# Designing a nanobody against a Flavobacteriaceae plasmid stabilization protein

The nanobody covers a mostly helical face of its target, a plasmid stabilization protein from Flavobacteriaceae. Exposed hydrophobic side chains run along this face, interspersed with several glutamates and an aspartate, and a strand contributes a tryptophan.

Target: MRIIWSVLSEKSYLNIIEQLFDKWGIQIVEKFELQVNELLKNIKNHNHICPKSIVLDLHKCVVNKHISLIYRVSKKGNIEIVLLIFNQSQHIF

Starting nanobody: QLQLVESGGGLVQAGGSMRLSCAASRNPIDMYMGWHRQAPGKQRELVAKIFNKRRSSADSVKGRFTISRDNTKNTVYLQMNSLKVEDTAVYYCAASKIRPGGRYWGQGTQVTVSS

Computed backbone of the complex, before any changes:
Amino acid sequence: MRIIWSVLSEKSYLNIIEQLFDKWGIQIVEKFELQVNELLKNIKNHNHICPKSIVLDLHKCVVNKHISLIYRVSKKGNIEIVLLIFNQSQHIF
Amino acid sequence: QLQLVESGGGLVQAGGSMRLSCAASRNPIDMYMGWHRQAPGKQRELVAKIFNKRRSSADSVKGRFTISRDNTKNTVYLQMNSLKVEDTAVYYCAASKIRPGGRYWGQGTQVTVSS
Repeated sequence: MRIIWSVLSEKSYLNIIEQLFDKWGIQIVEKFELQVNELLKNIKNHNHICPKSIVLDLHKCVVNKHISLIYRVSKKGNIEIVLLIFNQSQHIF
Repeated sequence: QLQLVESGGGLVQAGGSMRLSCAASRNPIDMYMGWHRQAPGKQRELVAKIFNKRRSSADSVKGRFTISRDNTKNTVYLQMNSLKVEDTAVYYCAASKIRPGGRYWGQGTQVTVSS
């Protein structure tokens, strides 16, 4: 089982990092990086399965109170990271 | 595959200055670089972070420590001024990939500040 990042997920991750760096400071950036890494470790090891959206066959994981991570499971069983979002943004998830 | 080697540590008197260097085995241009430190009996803590043109230091060293990068030398620096005894620690260079997947750490360099 592998973690696969889409172009969109890499861009959204970077955008979040930049906003956190600019508005919240490096300790918040550090905490966010650790939260994402721990979440992905738990998903990869089957220690955590995030709720699945009925509409789009996607899983939505809360990273923290401000940010969520969206993934799907491929037919081969790989974890494909689709997007990271701020929880207050408008998405159909 | 990425290797990080710290240098520049040693013994320094309180009030003094020191510059740490972190040489990367290849160009870390698309990586988040940082300095962390670990004092005896304490947890490793973030000291400073640099990403592209963005840089900042932790509150505990604000105004005294400055991170910088020379991409022509694949090197990240930590300029430490007005050193205090509580700055005594092993200092570690870190590099994080643009996407999450762990960190690369150096072996560390000891900084000892005497009163």

Every structure and binding effect here is computed rather than measured, reflecting how a structure prediction model judges the interface. Numbering is sequential along each chain and follows no antibody scheme. Mutations are always in the nanobody, and each design is built on, and compared with, the best so far, called the parent.

At the start, CDR2 covers target residues from Leu14 to Glu33, CDR1 meets target Ile17, and CDR3 reaches target residues including Trp5, Glu10, Glu30 and Glu33.

## 1. Positions 99, 100 and 101

With leucine in place of Arg99, glutamate in place of Pro100 and asparagine in place of Gly101, predicted affinity decreases sharply. In the parent's CDR3, Arg99 forms a salt bridge with target Glu10, Pro100 rests against target Trp5, Tyr13 and Val36, and the Gly101 backbone hydrogen-bonds to target Asn37. The variant cannot be placed reliably, and no single mutation can be blamed.

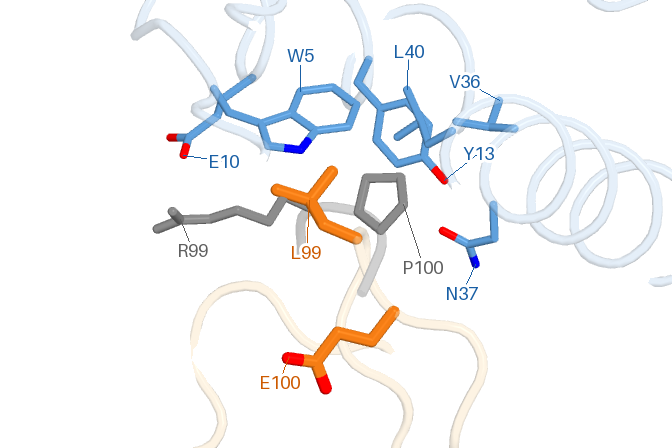
Leucine in place of Arg99 and glutamate in place of Pro100 near target Trp5, Glu10 and Tyr13, with old side chains gray, new ones orange and target residues blue. These views use one predicted model apiece and draw its polar contacts as dashes; only those that persist from model to model count as bonds in the text.

## 2. Positions 54, 55 and 101

A design with histidine in place of Arg54, valine in place of Arg55 and glutamate in place of Gly101 ranks far worse. In CDR2, Arg54 pairs with target Glu18 and Asp22, while Arg55 only grazes target Phe21. No dependable binding mode emerges. Removing two positive charges and adding a negative one plausibly suits this acidic face poorly.

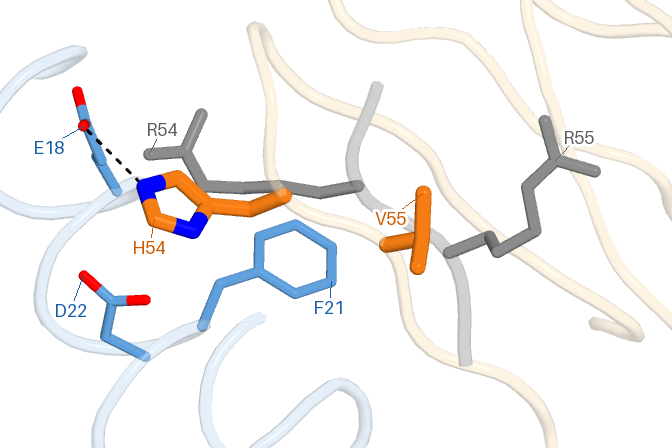
Histidine in place of Arg54 and valine in place of Arg55, beside target Glu18, Phe21 and Asp22.

## 3. Position 52

Arginine in place of Asn52 leaves predicted affinity about the same. This CDR2 asparagine has no consistent partner, whereas arginine lies against target Leu14 and forms a salt bridge with Glu18. The cost of desolvating and ordering a long charged side chain may offset the gain. The parent is kept.

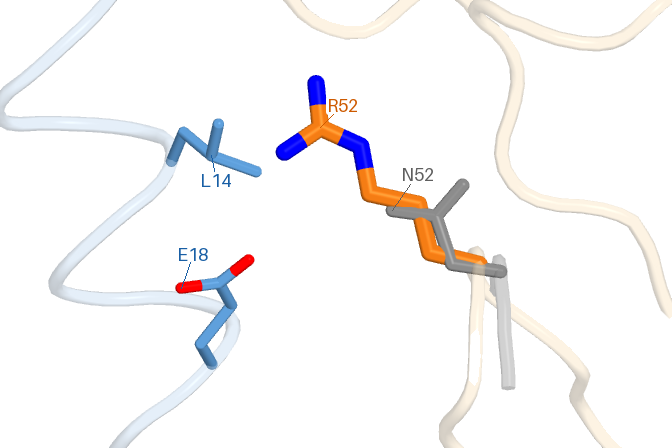
Arginine in place of Asn52, with target Leu14 and Glu18.

## 4. Position 54

With lysine in place of Arg54, the nanobody is predicted to bind more weakly. The charge is preserved, yet the pose becomes uncertain. Arginine's broad, flat guanidinium group probably spans target Glu18 and Asp22 beside Phe21 in a way that lysine's single amino group cannot.

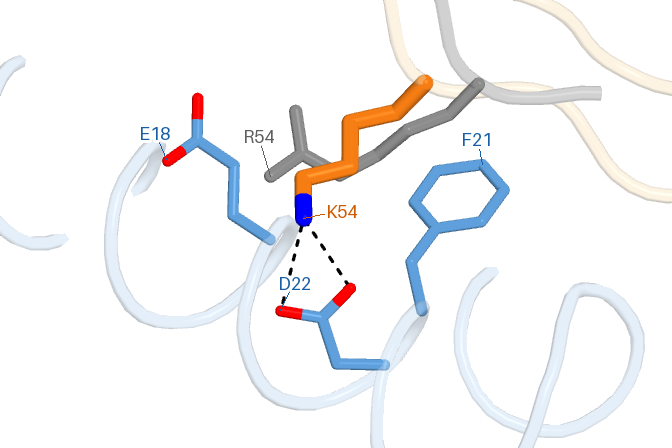
Lysine in place of Arg54, near target Glu18, Phe21 and Asp22.

## 5. Position 54

Serine in place of Arg54 brings a large decrease in predicted affinity. There is no trustworthy pose to inspect, but a short, neutral side chain cannot form the salt bridges to target Glu18 and Asp22, and would likely cover less of Phe21.

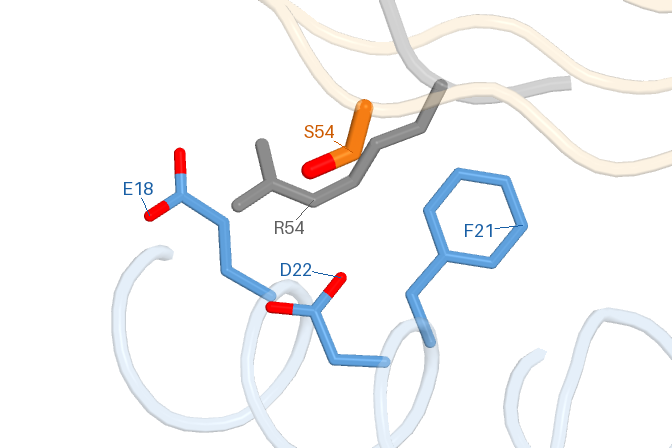
Serine in place of Arg54, alongside target Glu18, Phe21 and Asp22.

## 6. Positions 32, 54 and 102

Combining glutamate in place of Tyr32, proline in place of Arg54 and serine in place of Gly102 ranks far worse. In the parent, Tyr32 of CDR1 leans on target Ile17, and Gly102 of CDR3 brushes target Asn37. The new contacts are uncertain. Losing Arg54 could be enough, though a carboxylate beside the hydrophobic isoleucine may add a penalty.

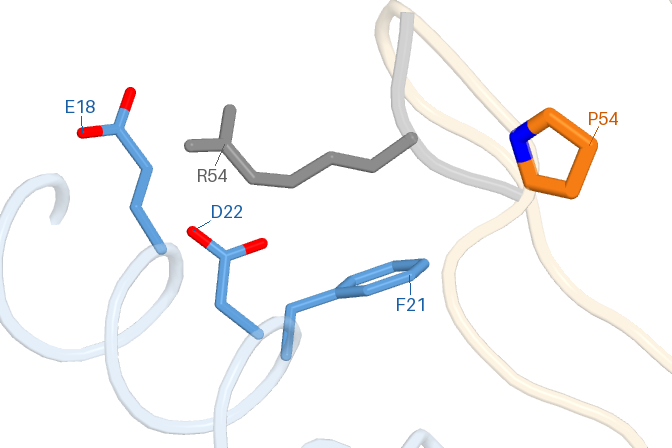
Proline in place of Arg54, overlaid on the parent's pose near target Glu18, Phe21 and Asp22.

## 7. Positions 56, 100 and 102

With arginine in place of Ser56, alanine in place of Pro100 and serine in place of Gly102, predicted binding is much weaker. Ser56 of CDR2 normally sits against target Phe21 and Ile26. Arginine might crowd that spot, and alanine gives up proline's rigidity beside target Trp5, but without a settled pose these remain guesses.

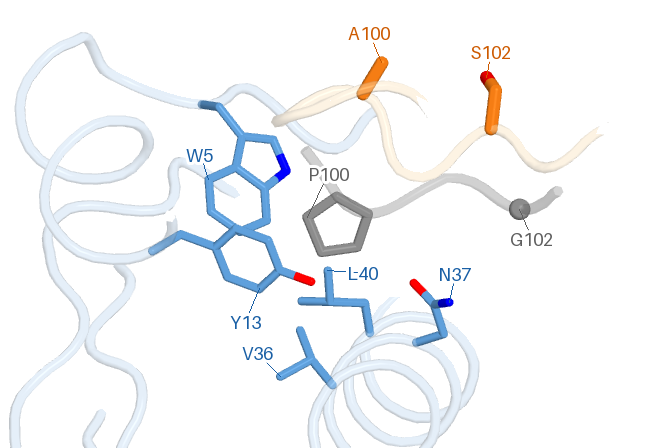
Alanine in place of Pro100 and serine in place of Gly102, laid onto the parent's pose near target Trp5, Tyr13 and Asn37.

## 8. Position 99

Glutamine in place of Arg99 ranks about level with the parent. The salt bridge to target Glu10 disappears, and glutamine only skims target Trp5 and Asn37. Binder Pro100 leaves target Tyr13 and Val36, while binder Tyr32 and Ile98 pick up Tyr13, a rearrangement that may compensate. The mutation is not carried forward.

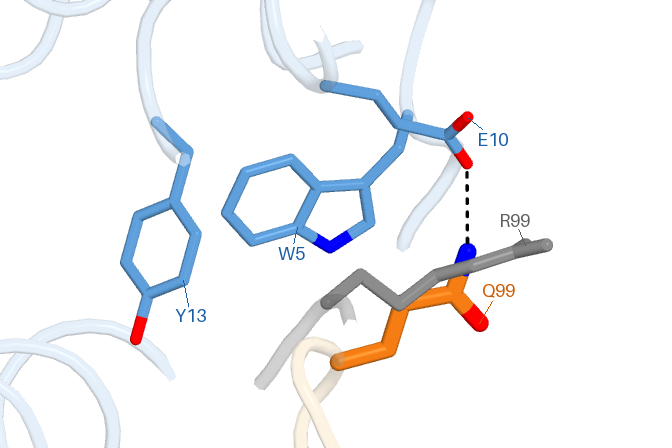
Glutamine in place of Arg99, with target Trp5, Glu10 and Tyr13.

## 9. Position 103

Histidine in place of Arg103 decreases predicted affinity greatly. This CDR3 arginine forms salt bridges with target Glu30 and Glu33. Histidine is shorter and mostly uncharged at neutral pH, so it probably cannot serve that acidic pair, and the variant finds no well-defined position on the target.

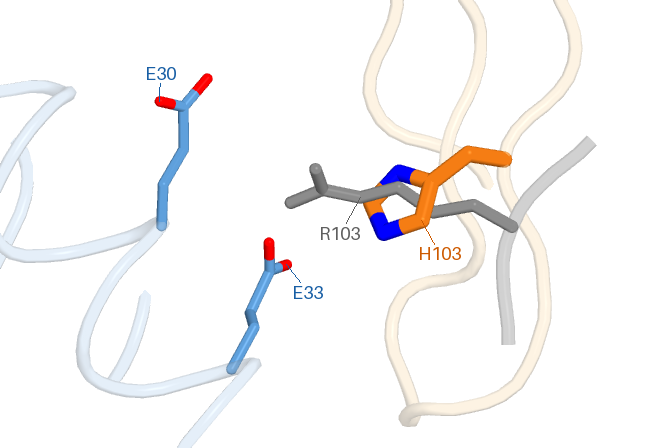
Histidine in place of Arg103, beside target Glu30 and Glu33.

## 10. Position 56

Glutamine in place of Ser56 increases predicted affinity. It keeps serine's contacts with target Phe21 and Ile26 and adds a hydrogen bond to the Ile26 backbone, while binder Tyr32 gains contact with target Tyr13. The likely advantage is reach, since glutamine can extend its amide to the main chain. This design becomes the parent.

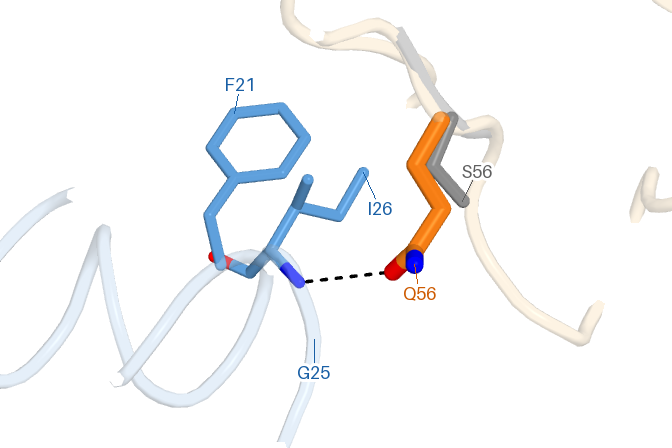
Glutamine in place of Ser56, near target Phe21, Gly25 and Ile26.

## 11. Positions 32, 51 and 53

With phenylalanine in place of Tyr32, leucine in place of Phe51 and arginine in place of Lys53, the nanobody is predicted to bind more tightly. Phe32 retains target Tyr13, Leu14, Ile17 and Glu33 as neighbors. In CDR2, Leu51 still meets target Leu14, and position 53 still lacks a stable partner.

Elsewhere, framework His36 gains a hydrogen bond to target Glu30, and binder Pro100 reaches target Leu40. The smaller side chains may let the nanobody settle differently, but no mutation can be credited individually. All three carry forward.

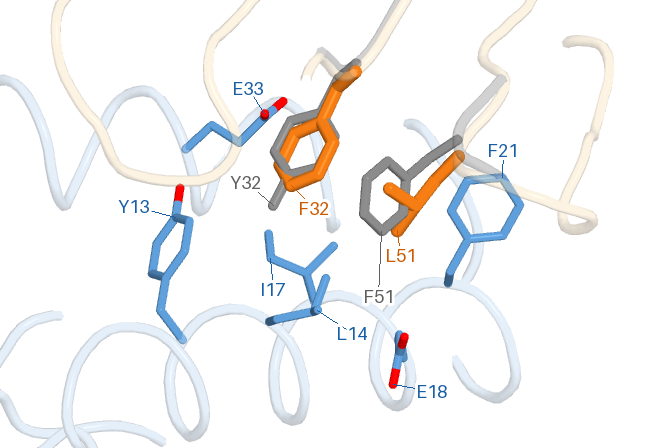
Phenylalanine in place of Tyr32 and leucine in place of Phe51, near target Tyr13, Leu14, Ile17 and Glu33.

## 12. Positions 30, 52 and 96

Together, asparagine in place of Asp30, arginine in place of Asn52 and arginine in place of Ser96 rank far worse. In the parent, Asp30 of CDR1 makes no lasting contact, Asn52 grazes target Glu18, and Ser96 of CDR3 lightly touches target Glu33. The variant's placement is unresolved. Arg52 is neutral in design 3, which casts suspicion on the other two, although that parent differs.

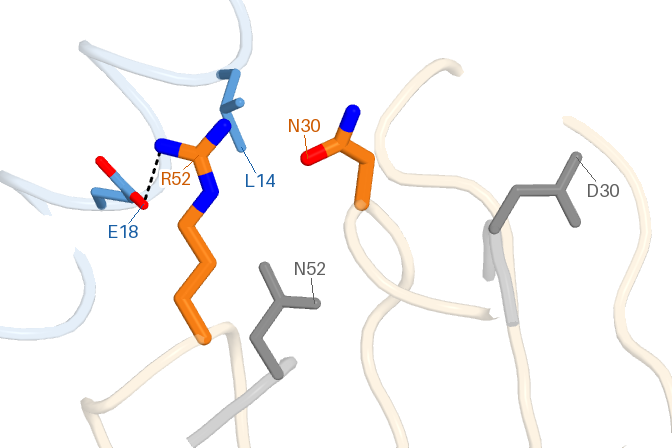
Arginine in place of Asn52 and asparagine in place of Asp30, with target Leu14 and Glu18.

## 13. Position 54

Alanine in place of Arg54 makes predicted binding far weaker. Alanine still touches target Phe21, which binder Leu51 now also contacts, but the salt bridges to target Glu18 and Asp22 are gone. Binder Leu46 also loses target Gln27, and binder Pro100 loses target Leu40. Hydrophobic contact apparently cannot replace the charge pairing.

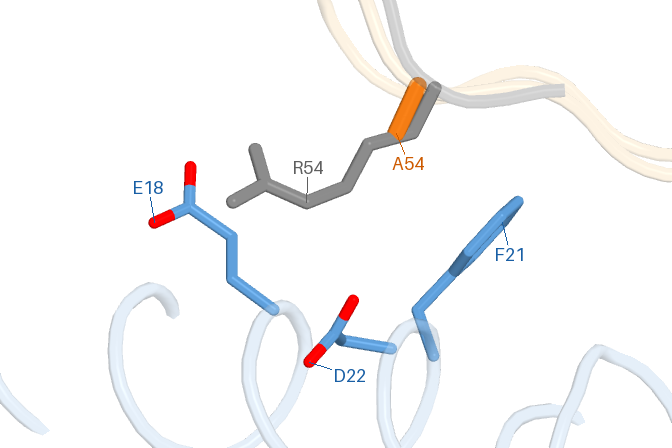
Alanine in place of Arg54, beside target Glu18, Phe21 and Asp22.

## 14. Positions 54, 56 and 103

With threonine in place of Arg54, tyrosine in place of Gln56 and histidine in place of Arg103, predicted affinity decreases steeply. Both arginines that bridge pairs of target acids are removed, along with the amide that bonds to the target's Ile26 backbone. No convincing complex results, consistent with the single mutations at 54 and 103. The tyrosine's own effect cannot be separated out.

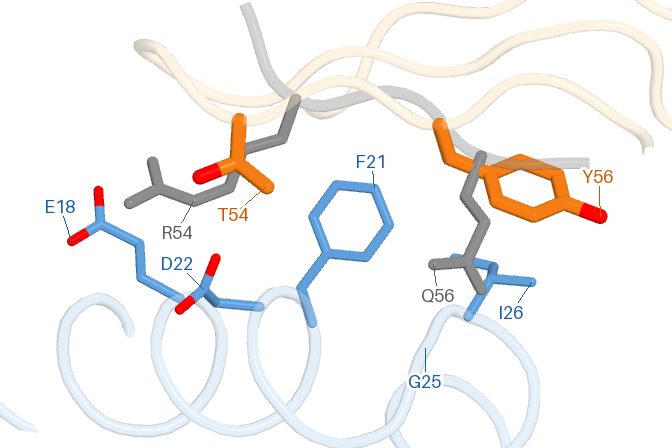
Threonine in place of Arg54 and tyrosine in place of Gln56, near target Glu18, Phe21, Asp22 and Ile26.

## 15. Positions 32, 51 and 52

A design with leucine in place of Phe32, phenylalanine in place of Leu51 and arginine in place of Asn52 ranks better. Leu32 keeps target Ile17 and Glu33 but gives up Tyr13 and Leu14. The restored Phe51 extends beyond target Leu14 to Ile17, Glu18 and Phe21, and Arg52 forms a salt bridge with Glu18. Binder Pro100 loses target Leu40.

A smaller residue at 32 may give the ring at 51 room to lie across the helix, though nothing isolates that effect. This combination becomes the parent.

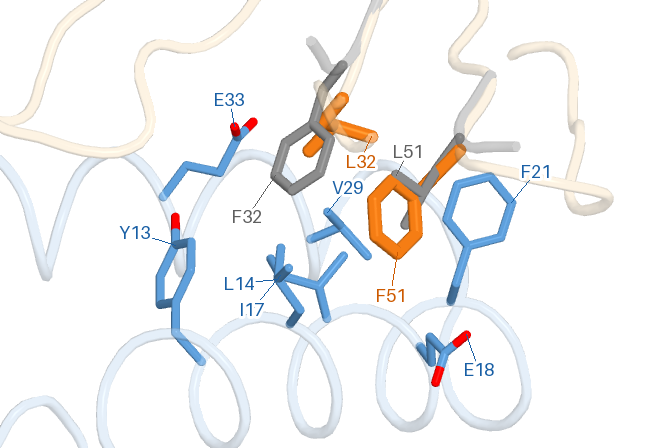
Leucine in place of Phe32 and phenylalanine in place of Leu51, with target Leu14, Ile17, Phe21 and Glu33.

## 16. Positions 32, 57 and 98

With tyrosine in place of Leu32, lysine in place of Ser57 and phenylalanine in place of Ile98, the nanobody is predicted to bind much more weakly. In the parent, Leu32 lies against target Ile17 and Glu33, Ser57 of CDR2 skims target Ile26, and Ile98 of CDR3 meets target Glu10. Every replacement is larger, so crowding is possible, but the pose is too uncertain for contacts to explain the result.

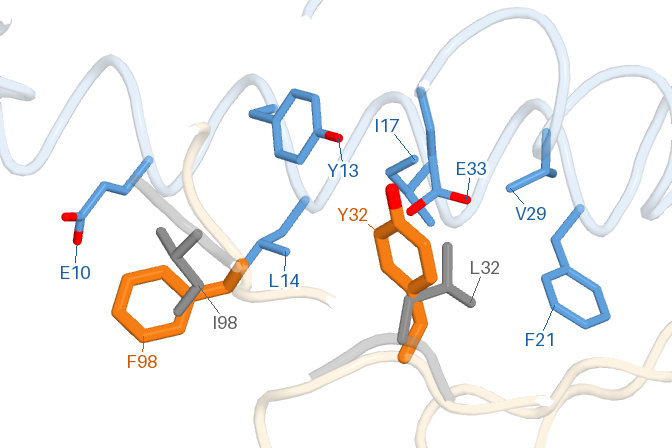
Phenylalanine in place of Ile98 and tyrosine in place of Leu32, overlaid on the parent's pose near target Glu10, Ile17 and Glu33.

## 17. Positions 52, 58 and 99

Putting leucine in place of Arg52, tyrosine in place of Ala58 and phenylalanine in place of Arg99 greatly decreases predicted affinity. The partners of target Glu18 and Glu10 at 52 and 99 become hydrophobic, and a large ring enters CDR2 where Ala58 just reaches target Ile26 and Gln27. No clear pose remains. Neither arginine matters much alone in designs 3 and 8, so their combined loss or the new side chains may be responsible.

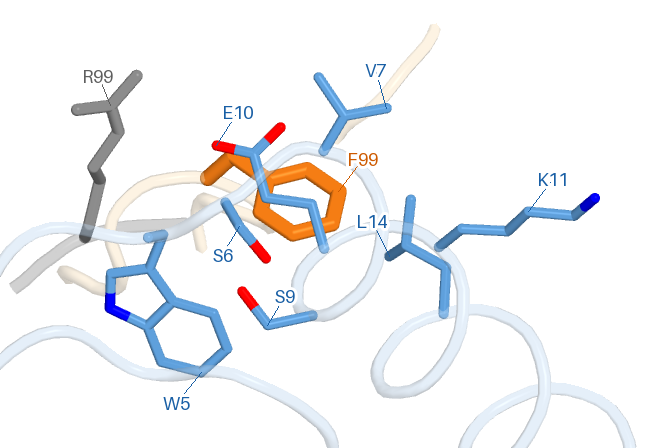
Phenylalanine in place of Arg99, laid onto the parent's pose near target Trp5, Glu10 and Leu14.

## 18. Position 96

Arginine in place of Ser96 ranks far worse. In this parent, the serine hydrogen-bonds to target Glu33. Arginine offers a complementary charge, yet the nanobody no longer docks convincingly, probably because there is too little room. This mutation could also account for design 12.

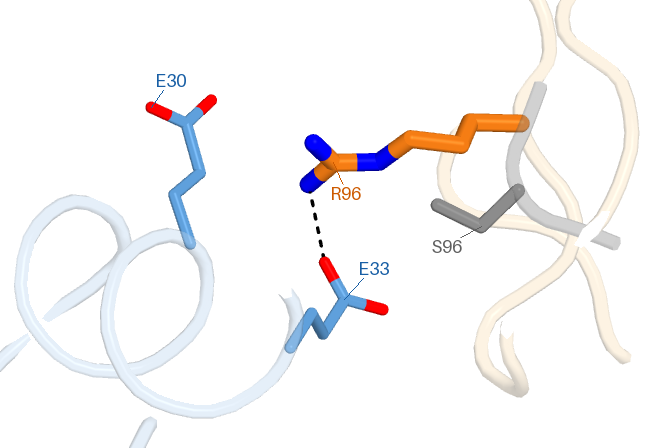
Arginine in place of Ser96, beside target Glu30 and Glu33.

## What this target wants from a binder

Design 15 is the best overall and ranks far better than the start, from which it differs by Leu32, Arg52, Arg53 and Gln56.

Final nanobody: QLQLVESGGGLVQAGGSMRLSCAASRNPIDMLMGWHRQAPGKQRELVAKIFRRRRQSADSVKGRFTISRDNTKNTVYLQMNSLKVEDTAVYYCAASKIRPGGRYWGQGTQVTVSS

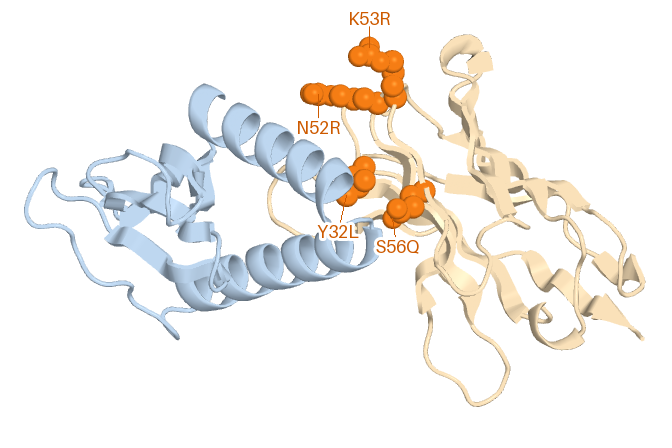
The final complex, with the target pale blue, the nanobody pale orange and side chains that differ from the start as orange spheres.

Above all, the predictions favor an arginine at each of two acidic pairs: binder Arg54 at target Glu18 and Asp22, and binder Arg103 at target Glu30 and Glu33. Even lysine falls short at 54. Binder Lys49 also bridges the second pair, and framework Leu46 covers target Ile26, though neither is tested by mutation. The single salt bridges from binder Arg52 and Arg99 appear less important.

Over the target's hydrophobic Leu14, Ile17 and Phe21, the favored combination is binder Leu32 with Phe51, accompanied by Arg52. The predictions also prefer glutamine at binder position 56, reaching the target backbone, and a small polar residue such as serine at 96.

They argue against replacing Arg54 or Arg103, and against adding positive charge indiscriminately. Even on this acidic face, a new arginine can be neutral, as it is alone at 52, or very costly, as at 96.